# Reading a minibinder's interface with ribosome hibernation promoting factor

The starting design is an 82-residue helical minibinder that lays its second and third helices across the strands and neighbouring loops of its target, ribosome hibernation promoting factor from Pseudomonadota.

Target sequence: MQIPLQVTFRDIEHSDAVETRIREKAEKLQRYYDRIMGCRVVVEMPQRHKHQGKLHSVRIDLTVPGAELVANHTQHEDVYVAIRDAFDAMSRQLEDFARKQRGEVKTHTAPGGR

Starting design: SRERREIRELLRLARYLMEYLERTVREVDDRELRSDAEFLRNMMENLREFRPEISREEFIRTLRRFIRMLRELIREVEAAAQ

Predicted starting complex, target first:
Amino acid sequence: MQIPLQVTFRDIEHSDAVETRIREKAEKLQRYYDRIMGCRVVVEMPQRHKHQGKLHSVRIDLTVPGAELVANHTQHEDVYVAIRDAFDAMSRQLEDFARKQRGEVKTHTAPGGR
Amino acid sequence: SRERREIRELLRLARYLMEYLERTVREVDDRELRSDAEFLRNMMENLREFRPEISREEFIRTLRRFIRMLRELIREVEAAAQ
Repeated sequence: MQIPLQVTFRDIEHSDAVETRIREKAEKLQRYYDRIMGCRVVVEMPQRHKHQGKLHSVRIDLTVPGAELVANHTQHEDVYVAIRDAFDAMSRQLEDFARKQRGEVKTHTAPGGR
Repeated sequence: SRERREIRELLRLARYLMEYLERTVREVDDRELRSDAEFLRNMMENLREFRPEISREEFIRTLRRFIRMLRELIREVEAAAQ
């Protein structure tokens, strides 16, 4: 099943190649959780940096039943690296979410202790 | 049950809002708004497919959030149509 995906380019030129790479990364999120309702991705060049050149930022909003997960902005000169880093962060959040939903992080409470 | 009745009511409302949004967005010459409406339609289809796999309480919560998303986009489309 394909994840509904919306990609928005802000202050940078639209690229079919970038959008294709984002689609590939978004589909791999299903490895961590199988009930993804939709994925929104914003690719932008938020501000000029006098000393660092042009940096890309990627934001991911992932909607699942009961929650919305957000990967923070990731800045890099190479947009493909920014995409990879943002999706790696989302993958970790999604894996943590799935684990908590299963109750794997519950701890045993010892009698008499605080 | 009360939860089943609430689900039926929320699904009816979501369908009404989605259909209204789709009719209304066709009257606006704005590709981004049309793309947004298509995205919400696809999300609704996925939520329907997931229904047997999630609890009633979680489904209600998710439906209410989705209805808020529909209402927000409807407001944007109505503003653009004026």

On helix 2, the binder's Phe39 lies over the target's strands, while its Met43, Leu47 and Phe50 gather around target Met37. Helix 3 runs past target Pro65, Gly66 and Ala67. Every structure here, and every verdict on whether binding rises, falls or holds, is computed rather than measured. Each trial starts from the best design so far and is compared with it.

## Helix 2 and the target's two prolines

In trial 1, binder Asn42 rests against target Pro4. What is the expected effect of Asn42 to His on binding?

Result: Little or no effect is expected, and the starting design stays. Histidine meets the same proline, which suggests that this contact does not depend on asparagine's amide.

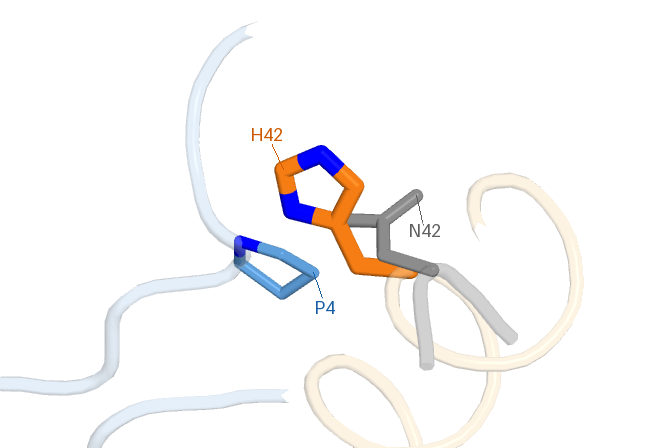
Asn42 to His beside target Pro4, with the old side chain in gray, the new one in orange and the target in blue. Throughout, dashed lines are the polar contacts of just the one model drawn; the text goes by what most predictions agree on, which may be fewer bonds.

Trial 2 changes binder Glu58, which touches target Pro65 and hydrogen bonds to Gln101, and binder Arg65, which leans on target Ala67. Does pairing Glu58 to Gln with Arg65 to Ala improve binding, or is it a liability?

Result: It is a predicted liability, and the pair is dropped. Gln58 only grazes the target's Pro65, Gly66 and Gln101, and Ala65 hardly reaches target Glu68. Looser contact at either position could be responsible.

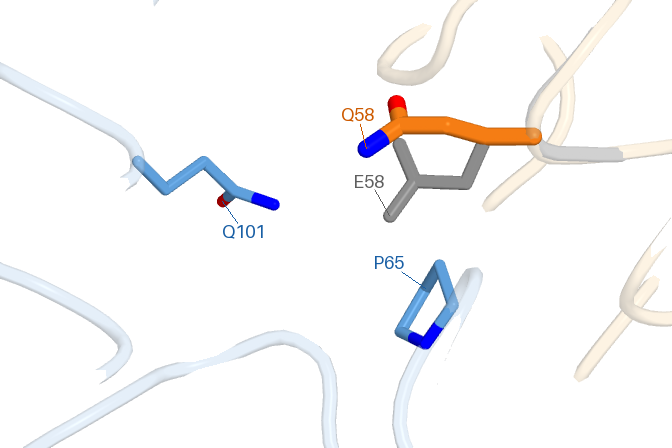
Glu58 to Gln near target Pro65 and Gln101, with the old binder laid onto the new pose.

## The loops around target Arg35 and Gly66

Trial 3 concerns binder Phe50, whose ring covers target Arg35, Ile36 and Met37. Compared with the best design so far, does Phe50 to Gln improve binding?

Result: No, predicted binding declines, so Phe50 stays. Glutamine merely brushes target Met1 and Asp34, and helix 3 loses contact with target Pro65. A polar amide is probably a poor substitute for a broad hydrophobic ring here.

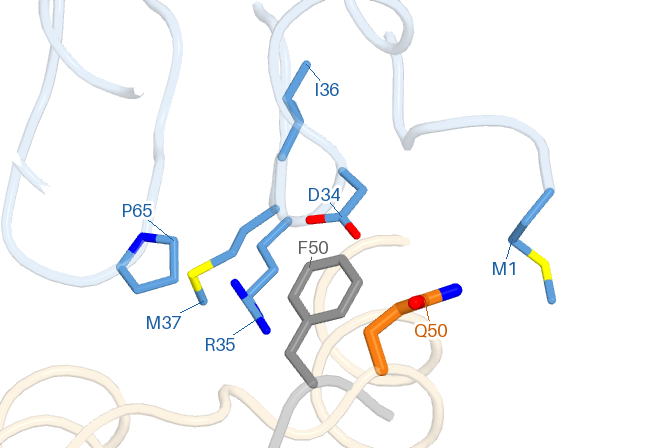
Phe50 to Gln among target Met1, Asp34, Arg35, Ile36 and Met37.

Trial 4 returns to binder Glu58, with its contact to target Pro65 and hydrogen bond to Gln101. Does Glu58 to Asp strengthen or weaken the complex?

Result: It strengthens the modelled complex, and Asp58 is carried forward. Aspartate gives up both old contacts and settles against target Gly66. It keeps the negative charge on a side chain one carbon shorter, which may fit better beside a glycine, where the target's backbone lies exposed.

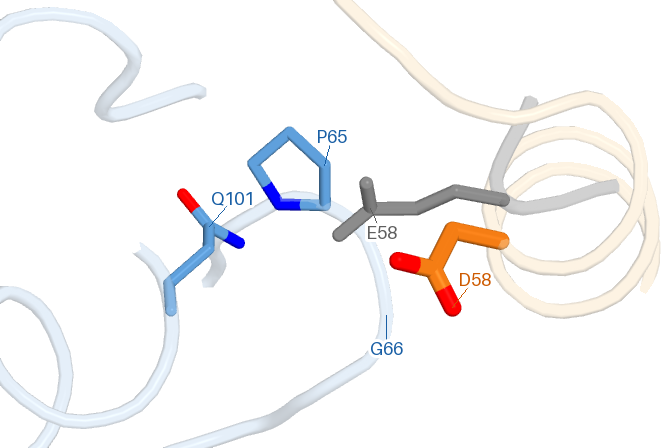
Glu58 to Asp with target Pro65, Gly66 and Gln101.

In trial 5, binder Phe50 again spans target Arg35, Ile36 and Met37. If we swap in Phe50 to Leu, does the binder hold on any differently?

Result: Yes, it is predicted to lose some hold, and leucine is set aside. Leu50 reaches target Arg35 and Met37 but misses Ile36, and the salt bridge from binder Glu53 to target Arg35 disappears. Being hydrophobic seems insufficient here, so the ring's size and flat shape probably matter too.

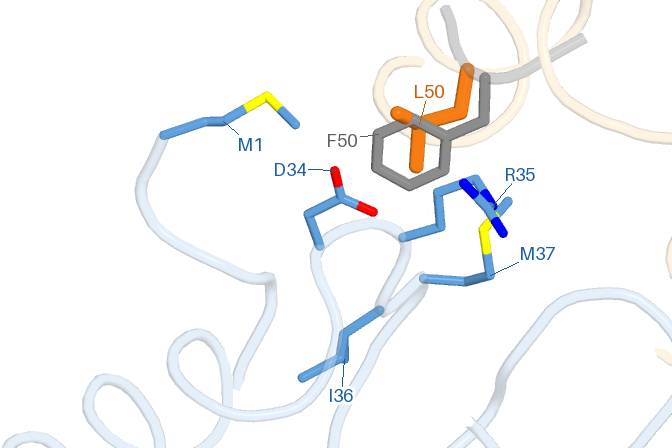
Phe50 to Leu beside target Arg35, Ile36 and Met37.

## Across the target's strands

Trial 6 involves binder Met43, which lies against target Met37 and Thr63, and binder Thr62, which touches target Met37 and hydrogen bonds to the Gly66 backbone. What happens if we go with Met43 to Leu and Thr62 to Ser?

Result: Predicted binding gets much weaker, and the pair is rejected. Leu43 keeps methionine's partners and Ser62 keeps the hydrogen bond, but the serine no longer touches target Met37. Binder Phe50 also comes away from target Ile36 and Met37. The hydrophobic cluster may have loosened, though neither mutation can be blamed alone.

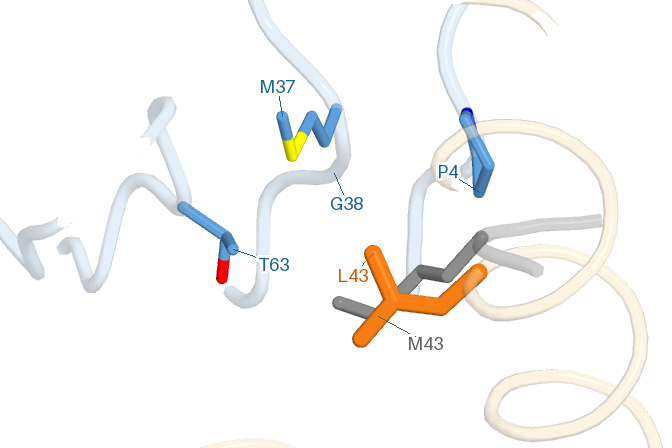
Met43 to Leu with target Pro4, Met37, Gly38 and Thr63.

In trial 7, binder Met69 sits just within reach of target Arg40. What should we expect from Met69 to Leu?

Result: It is expected to diminish binding, so Met69 remains. Leucine makes the same glancing contact, while binder Phe50 loses target Ile36. A branched side chain might shift how the helices sit, but the local contacts do not explain the decline.

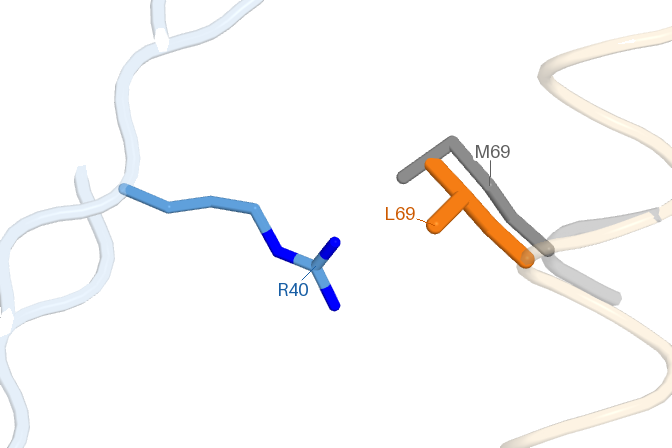
Met69 to Leu near target Arg40.

Trial 8 takes up binder Phe39, which contacts the target's Pro4, Leu5 and Gln6 along with its Gly38, Cys39 and Arg40. Is Phe39 to Arg an improvement or a liability?

Result: It is a large predicted liability and is discarded. The variant cannot be placed reliably on the target, so its contacts are unknown. The ring probably fills the space over target Gly38, which has no side chain, whereas arginine would bring a positive charge close to target Arg40.

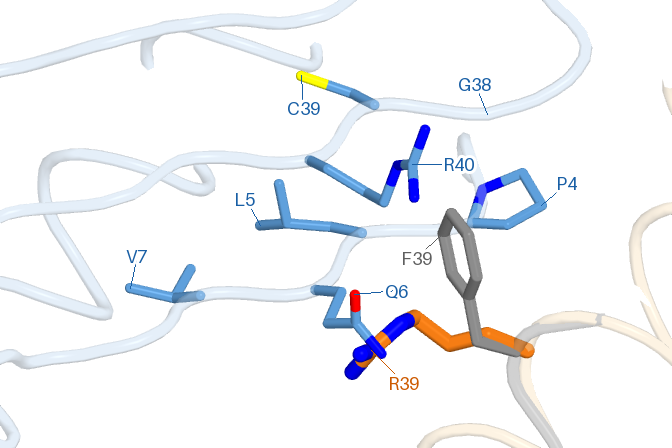
Phe39 to Arg, laid onto the earlier design's pose, near target Pro4, Gln6, Gly38 and Arg40.

## The charged patches at target Glu68 and Arg35

Going into trial 9, binder Thr62 touches target Met37 and bonds to the Gly66 backbone, while binder Arg65 now forms a salt bridge with target Glu68. Does Thr62 to Ser with Arg65 to Ile improve on the best design so far?

Result: Yes, computed binding improves, and both mutations are carried forward alongside Asp58. Ser62 preserves threonine's contacts, Ile65 lies against target Ala67 and Glu68, and binder Arg68 takes over the salt bridge. The design may benefit from adding a hydrophobic contact while retaining a charge pair, although the credit cannot be split. Ser62 also appeared in trial 6, so a mutation is best judged together with its companions.

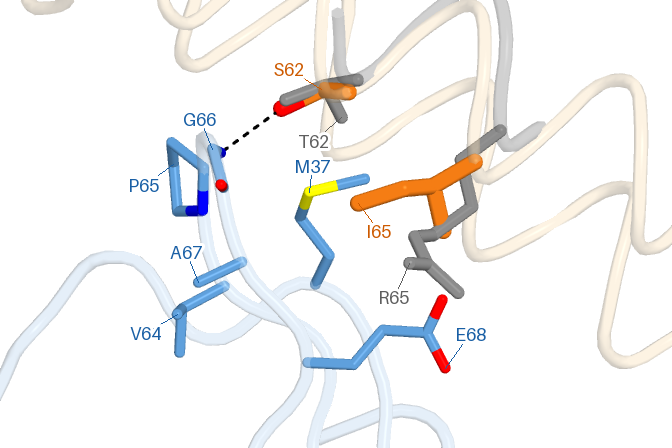
Thr62 to Ser and Arg65 to Ile with target Met37, Gly66, Ala67 and Glu68.

In trial 10, binder Glu53 lies along target Arg35 and forms a salt bridge with it. Does Glu53 to Arg make the complex stronger or weaker?

Result: Neither, by the prediction, so Glu53 is kept. Arg53 pairs with target Asp34 instead, still touches Arg35 and adds a backbone hydrogen bond to it. Those gains may be offset by placing like charges close together.

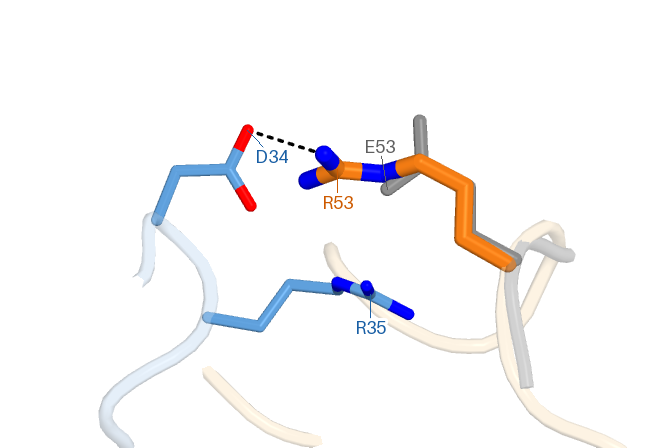
Glu53 to Arg beside target Asp34 and Arg35, with the old binder laid onto the new pose.

## Around target Met37 and Pro4

Trial 11 alters binder Phe50, now touching target Met1, Arg35, Ile36 and Met37, and binder Ile54, a loop residue against target Pro65. With Phe50 to Met and Ile54 to Leu, does the binder's hold change?

Result: Yes, its predicted hold weakens, and neither mutation is kept. Leu54 still meets target Pro65. Met50 reaches target Arg35, Met37 and Pro65 but leaves Met1 and Ile36, and binder Asp58 and Arg61 part from target Gly66. Losing the ring is a plausible cause, given trials 3 and 5, but Leu54 may contribute.

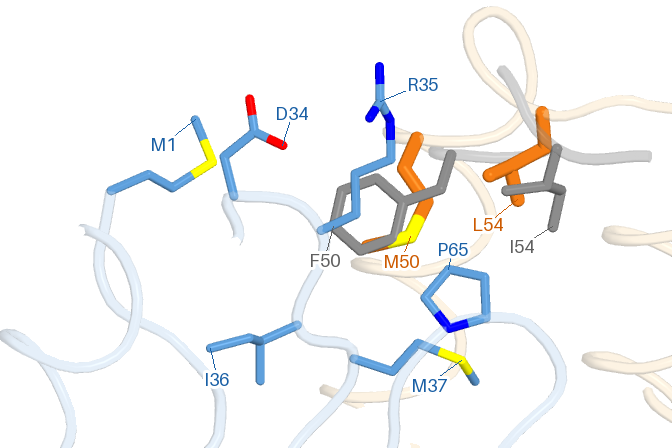
Phe50 to Met and Ile54 to Leu among target Met1, Arg35, Ile36, Met37 and Pro65.

In trial 12, binder Leu47 presses against target Met37. What happens to binding with Leu47 to Met?

Result: It is roughly unchanged in the prediction, and Leu47 stays. Methionine keeps the contact. Elsewhere, binder Asp58 gains a backbone hydrogen bond with target Gly66, while binder Phe50 loses target Ile36. Either hydrophobic side chain appears adequate at position 47.

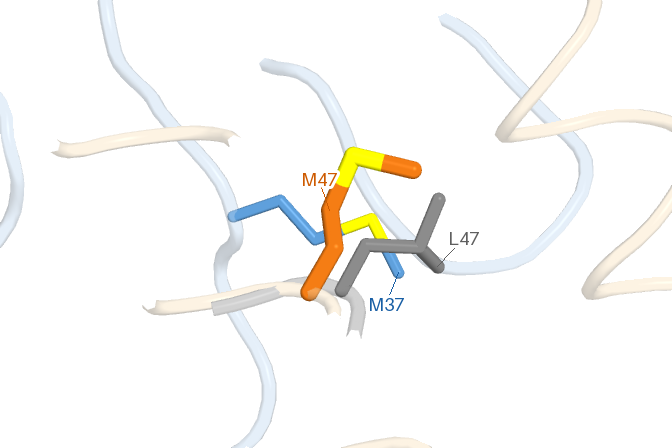
Leu47 to Met against target Met37.

Trial 13 revisits binder Asn42, still next to target Pro4. What effect is Asn42 to Ala expected to have?

Result: Essentially none is expected, and Asn42 is retained. Even alanine's methyl group reaches the proline. Together with the histidine trial, this suggests that the position asks little of its side chain.

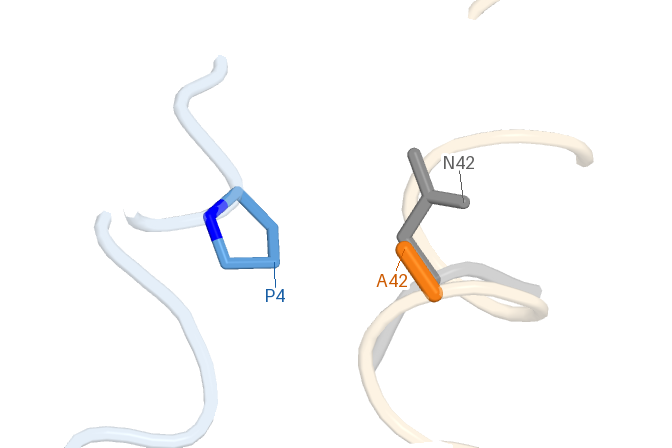
Asn42 to Ala beside target Pro4.

Trial 14 combines changes at binder Met43, against target Met37 and Thr63, and binder Arg61, against target Gly66. Does Met43 to Leu with Arg61 to Thr help binding or hinder it?

Result: Neither; the pair is predicted to be neutral and is not adopted. Both new residues keep the old partners, and target Met37 gains contact with binder Asn46 while losing binder Ser62. Leu43 seems tolerable in this setting, though the two mutations could be offsetting each other.

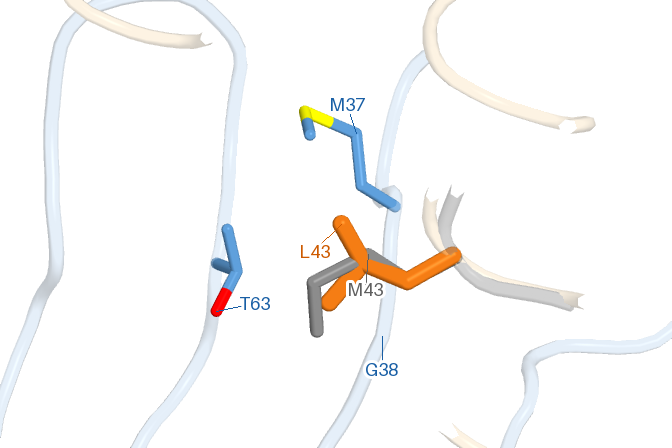
Met43 to Leu with target Met37, Gly38 and Thr63.

Trial 15 starts from the same Met43 contacts and from binder Glu53's salt bridge to target Arg35. Does Met43 to Leu with Glu53 to Arg bind better than the best design so far?

Result: No, predicted binding declines, and the pair is dropped. Leu43 keeps its neighbours and Arg53 pairs with target Asp34, but binder Phe50 loses target Ile36 and binder Ser62 loses target Met37. Since Arg53 alone was neutral, leucine seems to carry a cost in this combination, perhaps because it adapts to its surroundings less readily than flexible methionine.

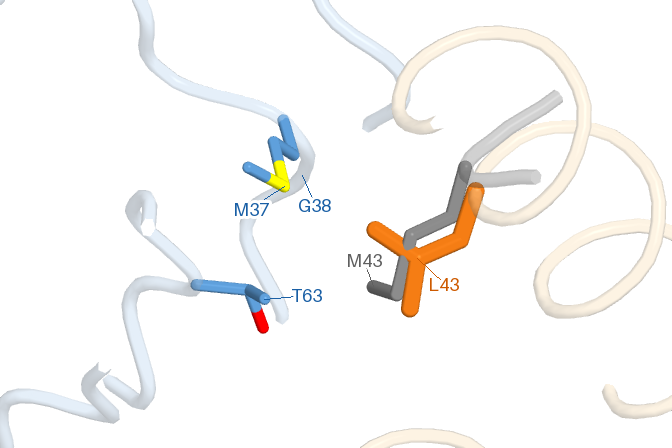
Met43 to Leu beside target Met37, Gly38 and Thr63.

## Helix 3 along target Ala67 and Glu68

In trial 16, the binder's Arg68 forms a salt bridge with the target's Glu68. Does Arg68 to Glu strengthen or weaken the complex?

Result: It greatly weakens the modelled complex, so Arg68 stays. The new glutamate finds no stable contact with the target. The likely reason is that an attraction has been replaced by repulsion between two acids.

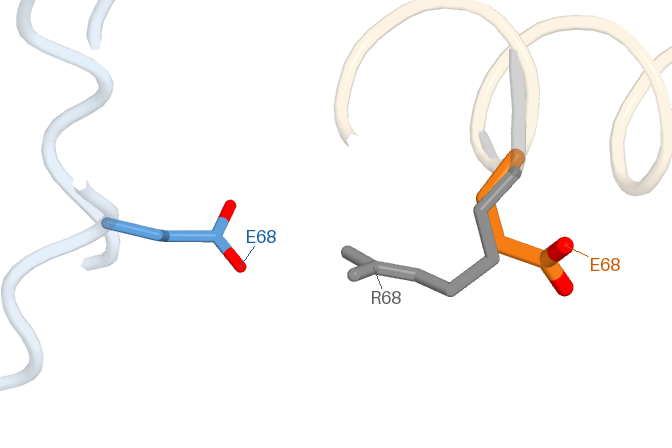
Binder Arg68 to Glu near the target's Glu68.

In trial 17, binder Ile65 rests on target Ala67 and Glu68. If we swap in Ile65 to Tyr, does the binder grip any differently?

Result: Yes, its predicted grip loosens, and Ile65 is kept. Tyrosine hydrogen bonds to target Arg40 and Glu68 and touches Thr63, but it leaves Ala67, and binder Arg68 loses its salt bridge. The new hydrogen bonds apparently do not repay what the bulky ring displaces.

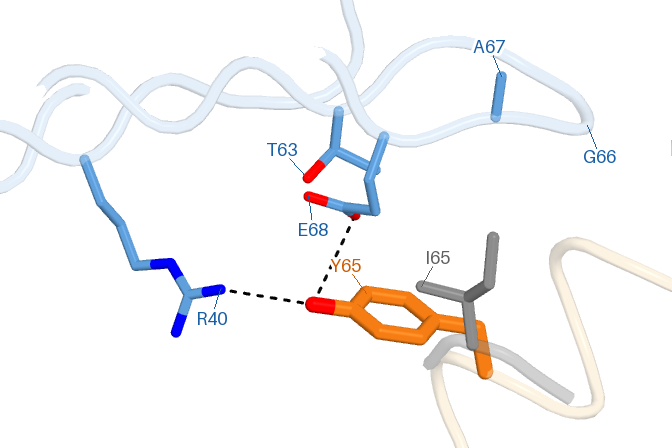
Ile65 to Tyr among target Arg40, Thr63, Ala67 and Glu68.

## The whole interface

The best design overall comes from trial 9 and carries Glu58 to Asp, Thr62 to Ser and Arg65 to Ile. It is predicted to bind far better than the start, with a confidently modelled interface.

Final design: SRERREIRELLRLARYLMEYLERTVREVDDRELRSDAEFLRNMMENLREFRPEISREDFIRSLRIFIRMLRELIREVEAAAQ

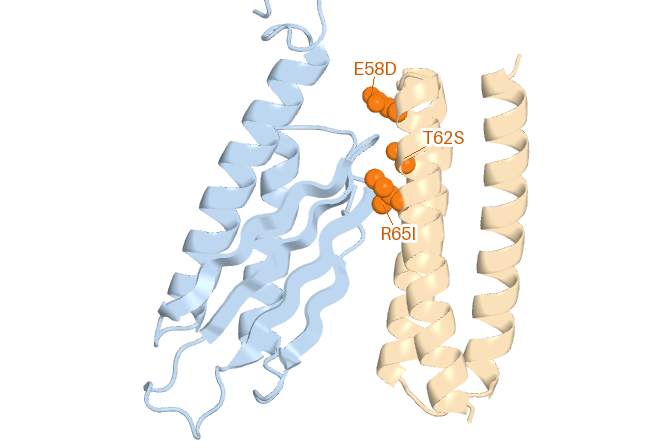
The final complex, with the target in pale blue, the binder in pale orange and the side chains that differ from the start as orange spheres.

On binder helix 2, the predictions favor two aromatic anchors: Phe39 over the strands around target Gly38, and Phe50 across target Arg35, Ile36 and Met37. Between them, they favor hydrophobic side chains around target Met37, with methionine the safer choice at binder position 43 and either leucine or methionine at 47. Binder position 42 accepts asparagine, histidine or alanine, and position 53, changed alone, accepts either glutamate or arginine.

On helix 3, they favor a short acidic Asp58 beside target Gly66, and the combination of Ser62, bonded to that glycine's backbone, with a compact hydrophobic Ile65. Binder position 68 is best kept positive to pair with target Glu68, and methionine is preferred to leucine at binder position 69.

The predictions argue against replacing either phenylalanine, facing target Glu68 with another acid, or crowding that salt bridge with tyrosine. They also advise care with paired changes around target Met37, where even two conservative mutations can cost a great deal of predicted binding.